Researcher: The site on this DUF192 domain-containing protein from Bacillaceae is rich in aromatic and other oily side chains, with a few positive charges among them. How can a small helical binder cover such a surface while keeping its own polar groups satisfied?

Target: MPKNSKLELNLTIPFTIKKANTFATRLKGLMFRKKPLIQEGLWITPCNSIHMCFMNFPIDVAFLNKNNQIVKLINNLQPWRFVAPVTDAYSVLELPAGVIEEFKLEIGQILDL

Starting minibinder, 77 residues: NPFGGMPPELREIVENDPELRRLFDQMYALAMRLLAGLDDPSVSDEELQAMSAEFERLVMAFMRRRAEREAELRAQQ

Folding the sequences together gives this model.
Amino acid sequence: MPKNSKLELNLTIPFTIKKANTFATRLKGLMFRKKPLIQEGLWITPCNSIHMCFMNFPIDVAFLNKNNQIVKLINNLQPWRFVAPVTDAYSVLELPAGVIEEFKLEIGQILDL
Amino acid sequence: NPFGGMPPELREIVENDPELRRLFDQMYALAMRLLAGLDDPSVSDEELQAMSAEFERLVMAFMRRRAEREAELRAQQ
Repeated sequence: MPKNSKLELNLTIPFTIKKANTFATRLKGLMFRKKPLIQEGLWITPCNSIHMCFMNFPIDVAFLNKNNQIVKLINNLQPWRFVAPVTDAYSVLELPAGVIEEFKLEIGQILDL
Repeated sequence: NPFGGMPPELREIVENDPELRRLFDQMYALAMRLLAGLDDPSVSDEELQAMSAEFERLVMAFMRRRAEREAELRAQQ
């Protein structure tokens, strides 16, 4: 049995994670950025949906609840795709494509951000 | 280039559907206004909130019309 379930398992991603927590930075996100994320991520909070409008590269996405626990994962989300509001999500972590598989991210894990 | 990351098949649909093109142009113009407003201390938080809400409304309208158009193309005789 997992001890306290995966809800208490903390995972640290060894990337520079920038926080987007104002209306402007949340809306701006990564729009119009030309180069893909490399060893960095964007943590958008509060946020429970994604618009990939005006994106130039795919990303991996983790939806997190208020405890930074993963409630939904999307690999390789393509530009101009949309993810409707995710129940229980409070924030979104945008990561380089491939990170979910590389770091074996799973629903229920708690991210140390 | 506002079409930079857009998949080629979506770009063709947008370029050939006046409603999607109109929505795309409105979204682009509003995104540019928002980015300019980030650096303008005379733009209030209320104005930024209103622009953000309108941008979300336009995105929803775009996605609805896109789905409608894609369904029409699949049903094309």

Modeller: It starts by presenting an N-terminal loop and three helices to the site. All structures and binding effects here are model predictions, and experiments might show otherwise.

Researcher: Taking the starting binder as the current lead, compare it with p.Glu68Arg. Which is predicted to bind more tightly?

Modeller: Neither; they look equivalent. This third-helix position makes no lasting contact with the target under either charge, so glutamate stays.

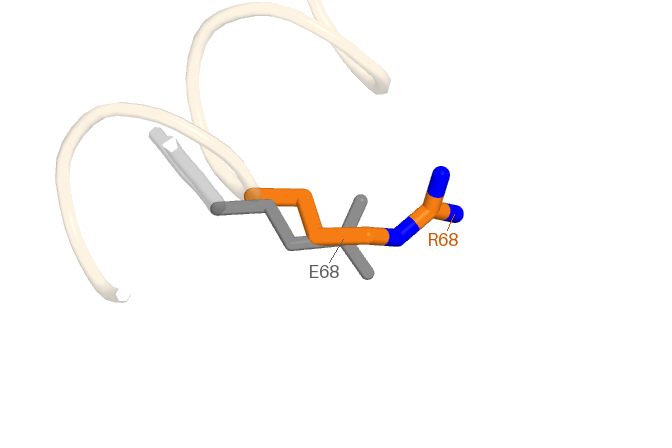
Binder p.Glu68Arg, with the old side chain gray and the new one orange; target residues, blue in close-ups, are too distant to appear. Each close-up shows one of several predicted models, with close polar atoms joined by dashes; the text follows the consensus of the predictions, so the two can differ.

Researcher: What is the predicted binding consequence of p.Val59Met?

Modeller: Improvement. Valine, on the third helix, meets target His51 and Cys53. Methionine keeps both and also reaches target Phe82, probably because its longer, flexible chain spans a gap that valine cannot. This becomes the current lead.

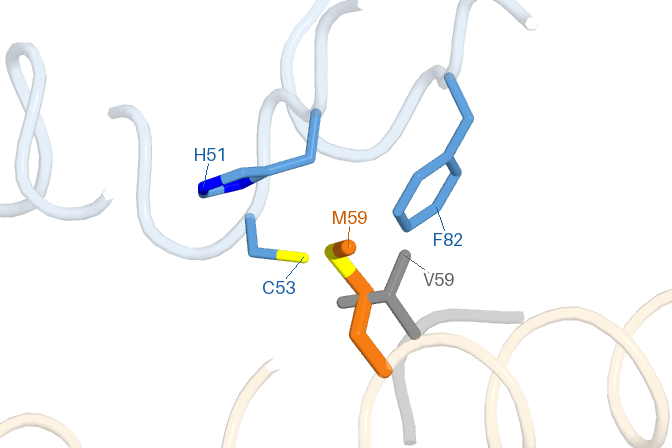
Binder p.Val59Met with target His51, Cys53 and Phe82.

Researcher: Does p.Gly5Ala/p.Met6Leu/p.Leu35Gln/p.Phe55Gln strengthen or weaken the modelled complex?

Modeller: It weakens it greatly. Binder Phe55 lies against target Leu27 and Phe54, whereas glutamine only grazes the latter. Gln35 loses target Lys28. In the binder's loop, Leu6 retains target Trp80, while position 5 moves its backbone hydrogen bond from target Asn56 to Trp80. Replacing an oily ring with an amide may be costly, but no mutation is isolated.

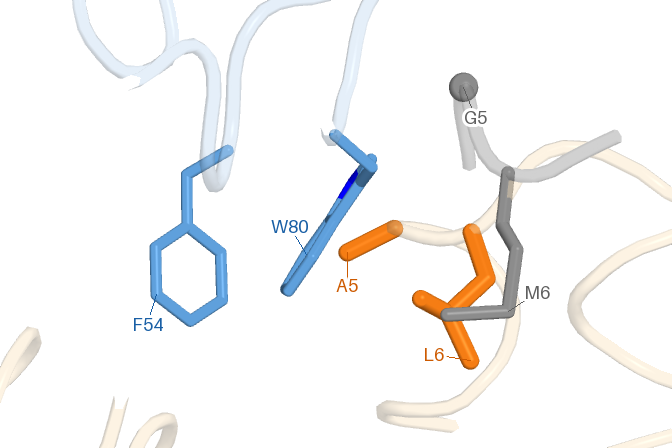
Binder p.Gly5Ala/p.Met6Leu with target Phe54 and Trp80, the old binder overlaid on the new pose.

Researcher: Is the predicted effect of p.Phe24Leu/p.Leu35Ala/p.Phe55His on affinity positive, negative or null?

Modeller: Strongly negative. The binder's Leu24 and Ala35 keep their partners with smaller side chains, but His55 loses target Phe54, and binder Gly5 loses its hydrogen bond. Histidine is smaller and more polar than phenylalanine, so it may suit this hydrophobic patch poorly.

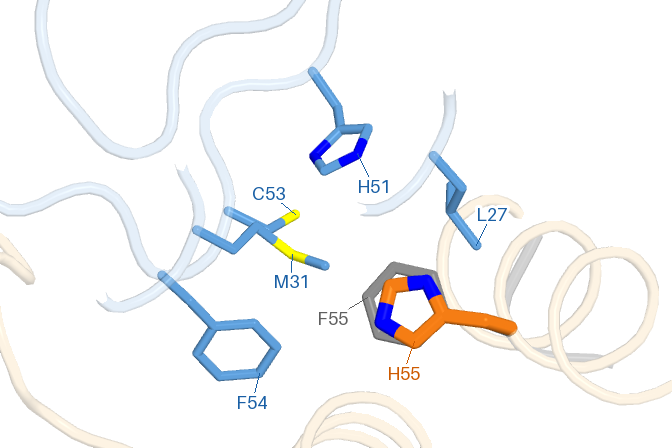
Binder p.Phe55His with target Leu27, Met31, His51, Cys53 and Phe54.

Researcher: Choose a label for p.Met63Phe: beneficial, detrimental or neutral.

Modeller: Neutral, by prediction. Methionine touches target Phe82, and the ring adds target Cys53, Trp80 and Arg81. The contacts don't explain why this wider reach brings no gain. The current lead stands.

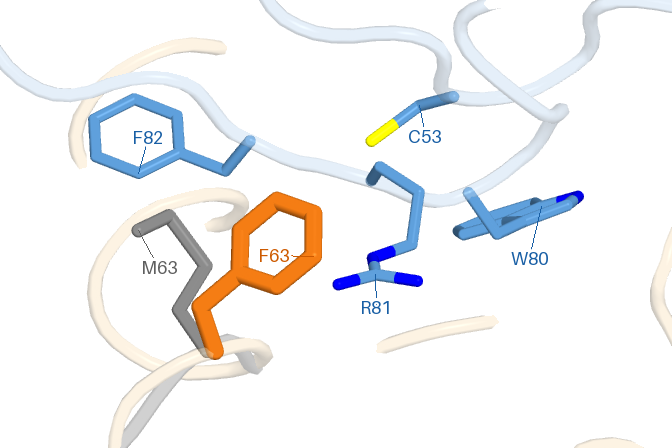
Binder p.Met63Phe with target Cys53, Trp80, Arg81 and Phe82.

Researcher: Is p.Phe24Tyr/p.Gly37Ala/p.Ser52Met/p.Met59Val a weaker or stronger partner?

Modeller: Much weaker, the prediction suggests. Binder Tyr24 keeps target Phe54 and Trp80, Ala37 stays clear of the interface, and Met52 adds target Phe23. Val59 gives up target Phe82, undoing the earlier improvement, which plausibly accounts for part of the drop.

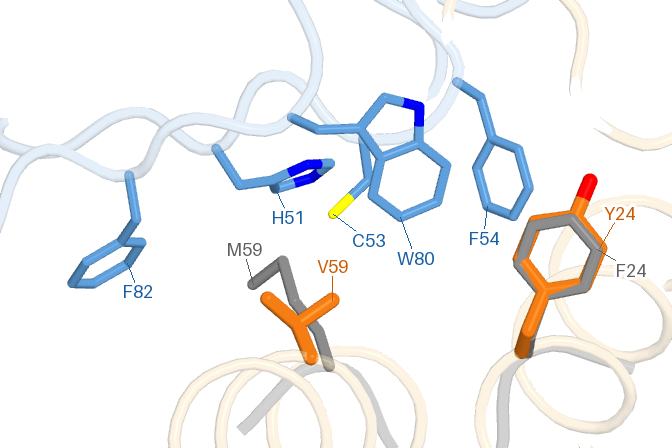
Binder p.Met59Val and p.Phe24Tyr with target His51, Cys53, Phe54, Trp80 and Phe82.

Researcher: Which should bind more tightly, p.Leu10Arg/p.Leu38Ile/p.Ser52Val or the current lead?

Modeller: Neither; the predictions are similar. On the binder's first helix, Arg10 abandons target Trp80 and sits near the like charge of target Arg81. Ile38 keeps target Ala24 and Lys28, Val52 adds target Phe23, and binder Gly5 gains a backbone hydrogen bond with target Met55. Gains and losses may cancel.

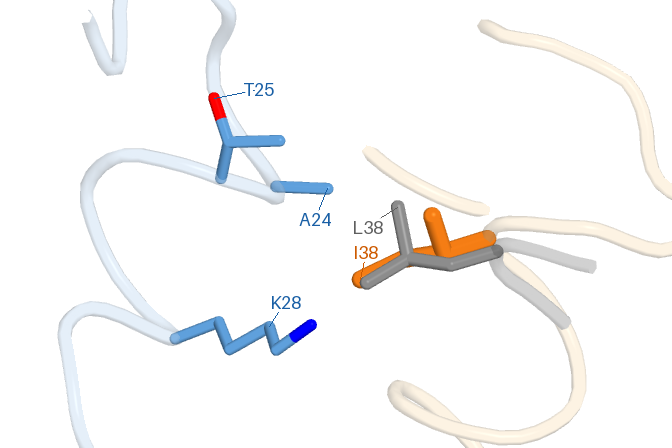
Binder p.Leu38Ile with target Ala24, Thr25 and Lys28.

Researcher: A verdict on the expected binding consequence of p.Leu10Met/p.Ala31Val/p.Phe62Met/p.Arg66Glu?

Modeller: Decline, and a large one. Binder Arg66 hydrogen-bonds to the backbone of target Trp80; glutamate loses that bond. Both methionines still touch that tryptophan, though position 62 no longer offers a ring. Binder Val31 reaches beyond target Phe32 to Met31 and Phe54, and its branching might crowd the second helix against them.

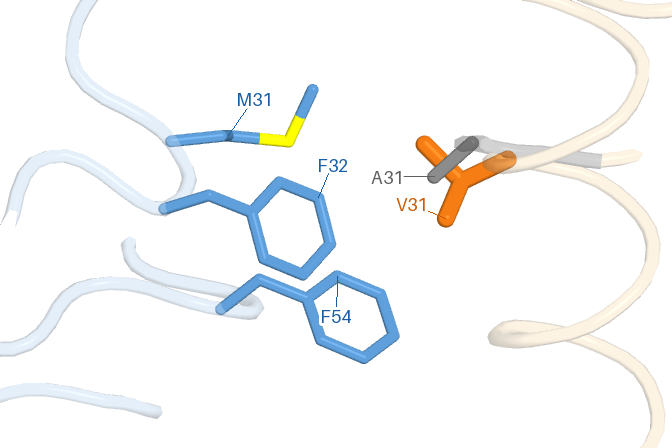
Binder p.Ala31Val with target Met31, Phe32 and Phe54.

Researcher: Does p.Met6Val/p.Phe24Met/p.Met27Val/p.Arg66Glu strengthen or weaken the complex?

Modeller: It weakens it greatly in the prediction. Binder Val6 keeps target Trp80, but Met24 loses target Phe54, and the short Val27 loses target Cys53 and Trp80. Glu66 trades the backbone hydrogen bond for a salt bridge with target Arg81. That charge pair apparently cannot make up for the combined losses.

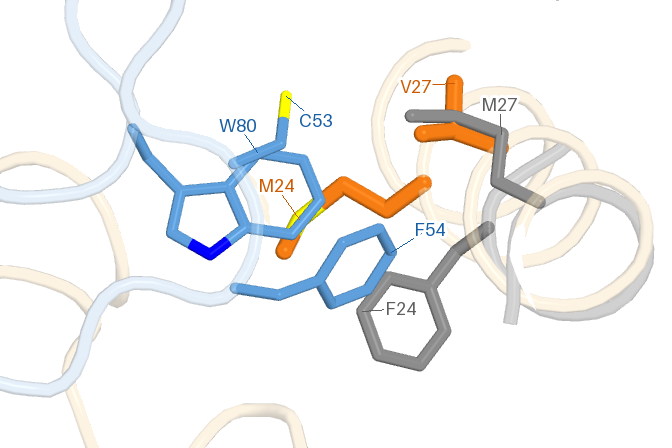
Binder p.Met27Val and p.Phe24Met with target Cys53, Phe54 and Trp80.

Researcher: Is the modelled effect of p.Leu10Thr/p.Met32Phe/p.Phe55Trp/p.Glu56Leu on affinity positive, negative or null?

Modeller: Negative. Binder Thr10 lets go of target Trp80, Phe32 keeps the target's own Phe32, and Leu56 settles against target Leu27. Trp55 spreads onto target Met31, His51 and Cys53, while binder Met59 loses the latter two. The larger ring may simply displace a useful neighbour.

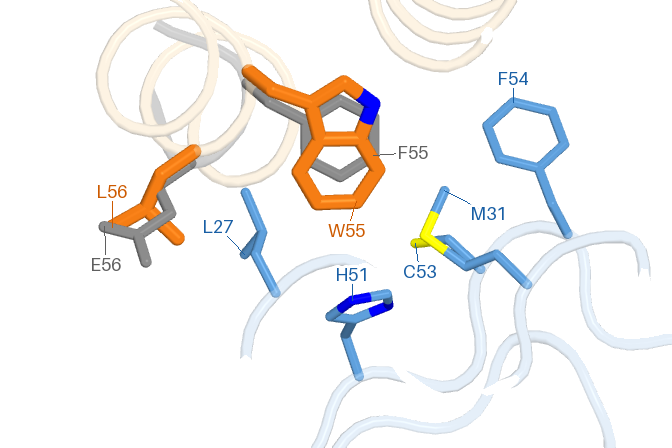
Binder p.Phe55Trp/p.Glu56Leu with target Leu27, Met31, His51, Cys53 and Phe54.

Researcher: Beneficial, detrimental or neutral for p.Leu35Glu?

Modeller: Neutral, as modelled. Leucine, on the second helix, touches target Lys28 and Phe32; glutamate keeps only the lysine. A carboxylate beside a positive side chain may offset the lost oily contact. Leucine stays for now.

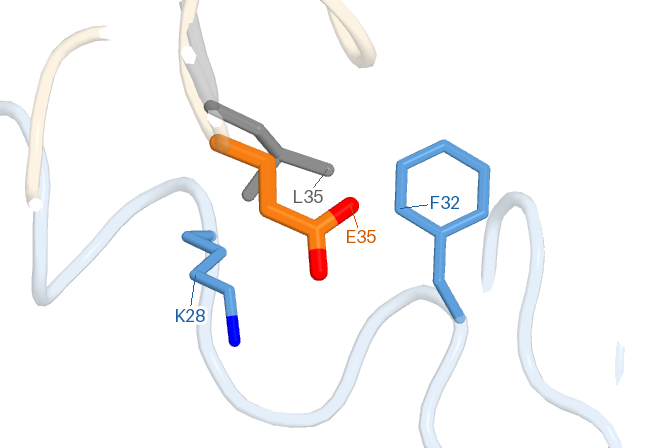
Binder p.Leu35Glu with target Lys28 and Phe32.

Researcher: Is p.Met6Ala/p.Phe24Met/p.Ala31Asn/p.Glu56Gln a weaker or stronger partner?

Modeller: Far weaker, it appears from the prediction. Binder Ala6 offers target Trp80 less surface, Met24 again loses target Phe54, and Gln56 makes no stable contact. Asn31 places an amide against target Met31 and Phe32, where it may shed water without finding a hydrogen-bond partner.

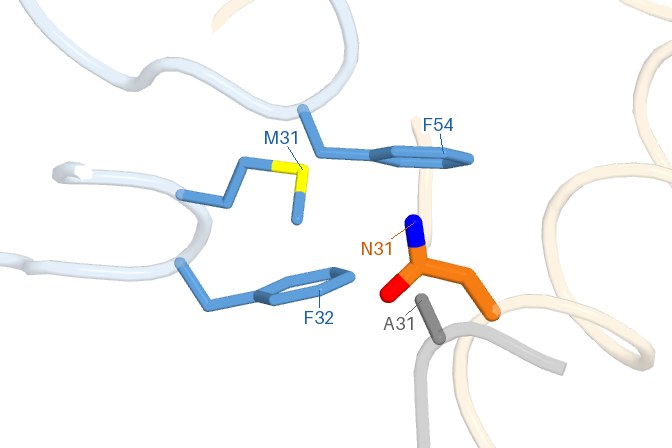
Binder p.Ala31Asn with target Met31, Phe32 and Phe54.

Researcher: Between p.Tyr28Ala/p.Ser52Met/p.Met59Val and the current lead, which is expected to bind more tightly?

Modeller: The current lead, by a wide margin. Binder Tyr28 bridges target Phe32 and Phe54, while alanine reaches only Phe54. Val59 loses target His51 this time. Met52 again gains target Phe23, seemingly too little to offset two shortened side chains.

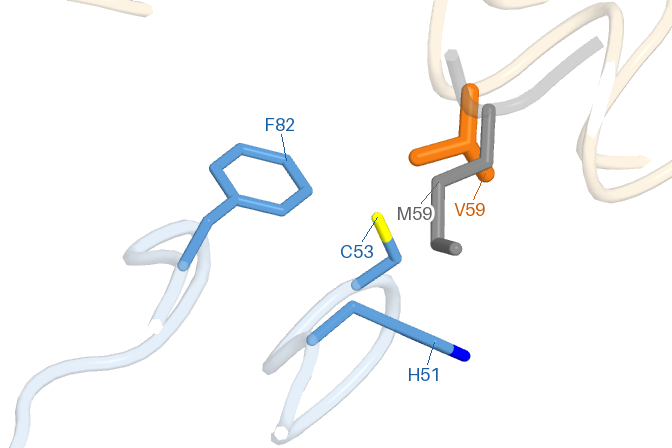
Binder p.Met59Val with target His51, Cys53 and Phe82.

Researcher: Sum up the predicted binding consequence of p.Gln49Tyr.

Modeller: None. Glutamine and tyrosine both rest against target Phe23, and the ring finds no new partner. This third-helix position seems not to reward an aromatic.

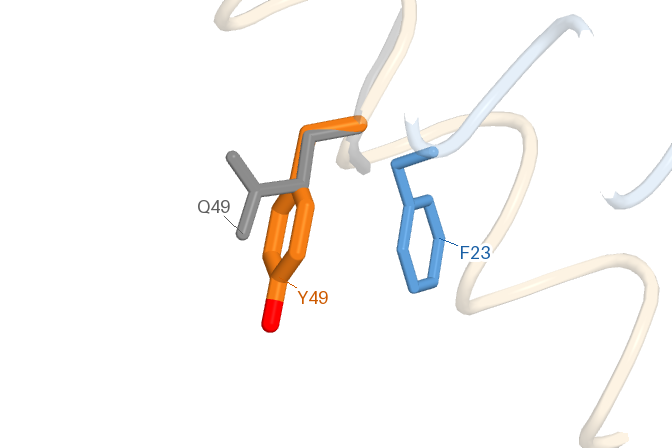
Binder p.Gln49Tyr with target Phe23.

Researcher: Does p.Gly4Thr/p.Phe24Asn/p.Leu35Glu/p.Gln49Arg strengthen or weaken the modelled complex?

Modeller: It strengthens it, and becomes the current lead. Binder Gly4 only brushes target Asn56, but threonine nestles against target Phe32 and Phe54 and makes a backbone hydrogen bond to target Trp80. Binder Gly5 loses its own bond. Asn24 largely withdraws from target Phe54 and Trp80, so a ring there is dispensable in this setting. Glu35 keeps target Lys28, and Arg49 keeps target Phe23. The loop may take over the old ring's role, though threonine is never tested alone.

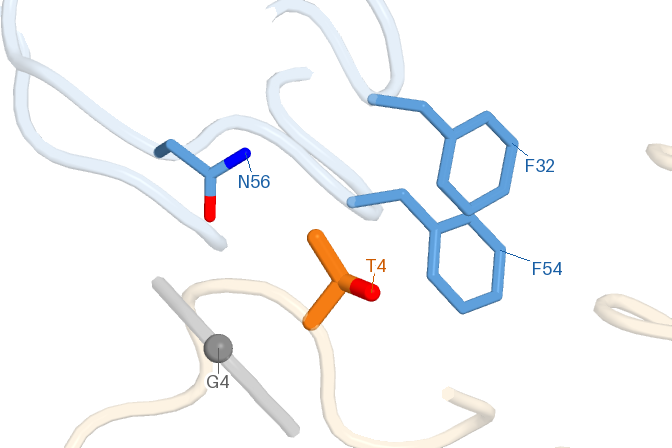
Binder p.Gly4Thr with target Phe32, Phe54 and Asn56.

Researcher: Positive, negative or null for the effect of p.Arg49Lys/p.Phe62Trp/p.Met63Phe on affinity?

Modeller: Null, by prediction. Binder Lys49 and Trp62 keep target Phe23 and Trp80, respectively. Phe63 broadens its reach as before, while binder Pro7 loses target Trp80 and binder Leu48 loses target Ala24. Larger rings bring no net gain, so the current lead stays.

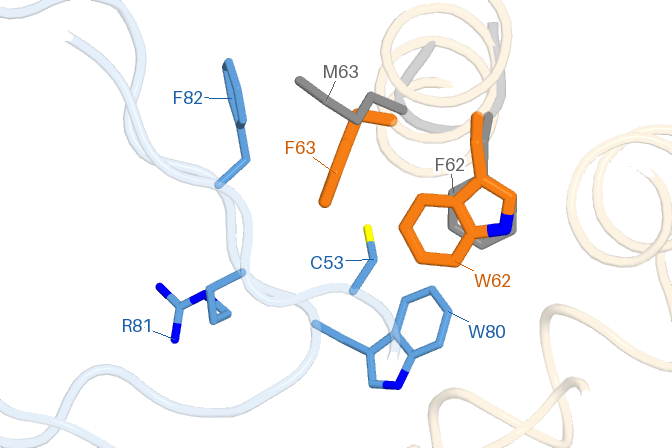
Binder p.Met63Phe and p.Phe62Trp with target Cys53, Trp80, Arg81 and Phe82.

Researcher: Which label fits p.Ser52Tyr: beneficial, detrimental or neutral?

Modeller: Detrimental, in the model. Serine touches target Phe23, and tyrosine adds target Leu27. However, binder Glu35 loses target Lys28 and binder Leu48 loses target Ala24. Since valine was tolerated in an earlier combination, the ring may be too bulky, nudging its neighbours off the target's helical surface.

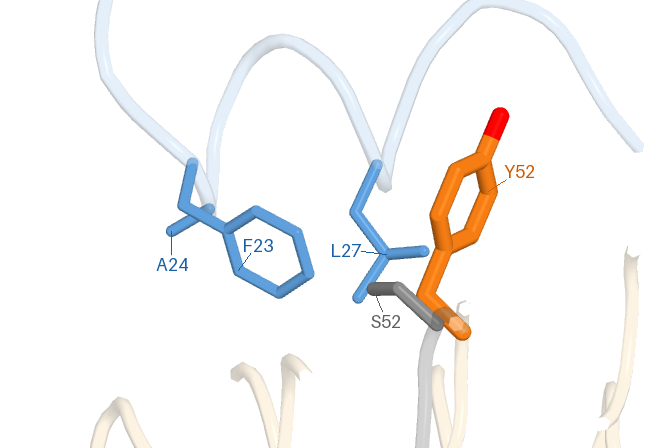
Binder p.Ser52Tyr with target Phe23, Ala24 and Leu27.

Researcher: Is p.Leu48Tyr/p.Met60Leu/p.Met63Phe a weaker or stronger partner?

Modeller: Stronger, as predicted, making it the current lead. Binder Tyr48 extends from target Ala24 to Phe23. Leu60 engages target Phe82, where methionine had no lasting contact, and Phe63 covers target Cys53, Trp80, Arg81 and Phe82. Binder Glu35 also forms a salt bridge with target Lys28, although Met59 loses target Cys53. Phe63 alone was neutral earlier, so the gain probably involves its companions.

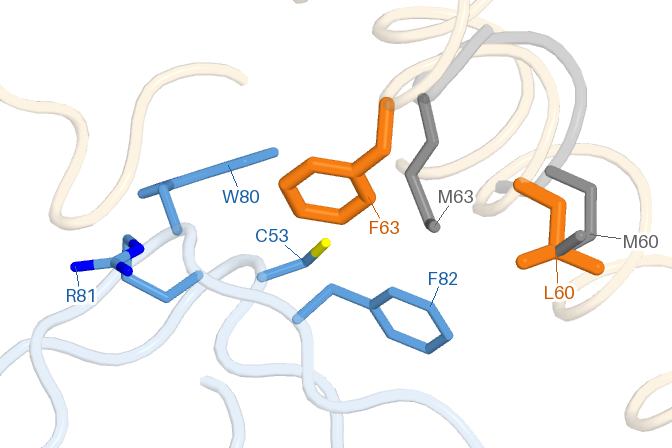
Binder p.Met63Phe and p.Met60Leu with target Cys53, Trp80, Arg81 and Phe82.

Researcher: Compare p.Leu10Lys/p.Ser52Gly/p.Phe62Trp/p.Phe63His with the current lead. Which should bind more tightly?

Modeller: The current lead, by far, in the prediction. The variant cannot be placed reliably, so its contacts are unknown. Binder Leu10, Phe62 and Phe63 all border target Trp80 in the current lead. Adding charge and polarity there might disrupt the cluster, and Gly52 could loosen the binder's third helix.

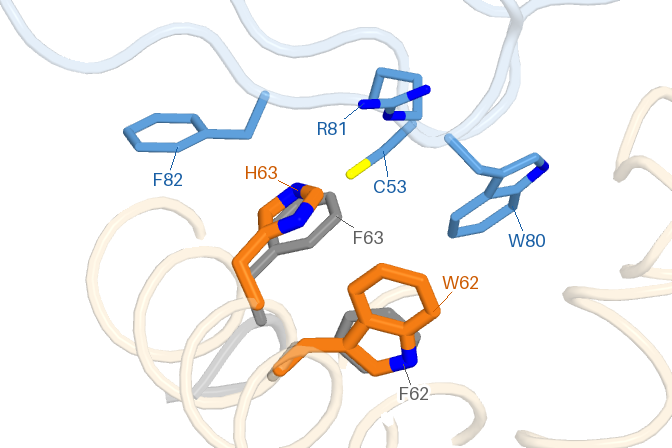
Binder p.Phe63His and p.Phe62Trp with target Cys53, Trp80, Arg81 and Phe82.

Researcher: Which design is best overall?

Modeller: The one carrying p.Gly4Thr/p.Phe24Asn/p.Leu35Glu/p.Leu48Tyr/p.Gln49Arg/p.Val59Met/p.Met60Leu/p.Met63Phe. Its predicted binding is far better than the starting design's, and its interface is modelled with confidence.

Final binder: NPFTGMPPELREIVENDPELRRLNDQMYALAMRLEAGLDDPSVSDEEYRAMSAEFERLMLAFFRRRAEREAELRAQQ

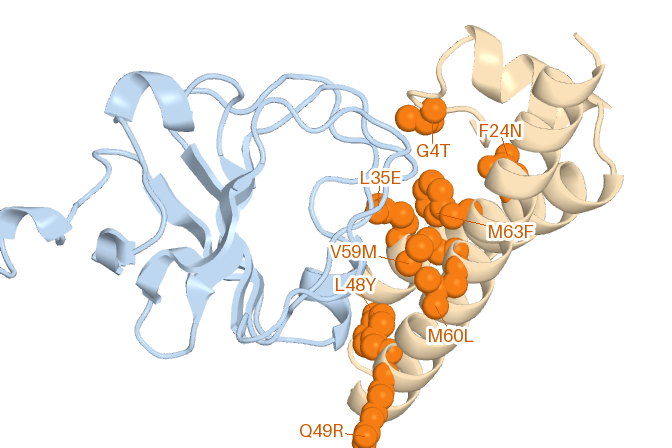
The whole final complex, with the target pale blue, the binder pale orange and side chains that differ from the start as orange spheres.

Researcher: What does this target want from a binder?

Modeller: The predictions favor a fitted hydrophobic cover. Binder Met6, Pro7, Leu10, Met27, Phe62 and Phe63 surround target Trp80, with Thr4 and Arg66 supplying hydrogen bonds. Binder Thr4, Tyr28, a small Ala31, Met32 and Phe55 cover target Phe32 and Phe54. Near target His51 and Phe82, the clearest preference is for long, flexible methionine at binder position 59, with Leu60 alongside. At the target's helical patch, binder Tyr48 meets Phe23 and Ala24, and binder Glu35 pairs with Lys28.

The predictions disfavor a bulky ring at binder position 52 and valine at 59. More tentatively, since these come only from combinations, they argue against polar or oversized replacements for binder Phe55, enlarging Ala31, shortening Met27 or Tyr28, and reversing the charge of Arg66. Touching more of the target does not by itself improve predicted binding; a side chain seems to help when it fills space without displacing its neighbours.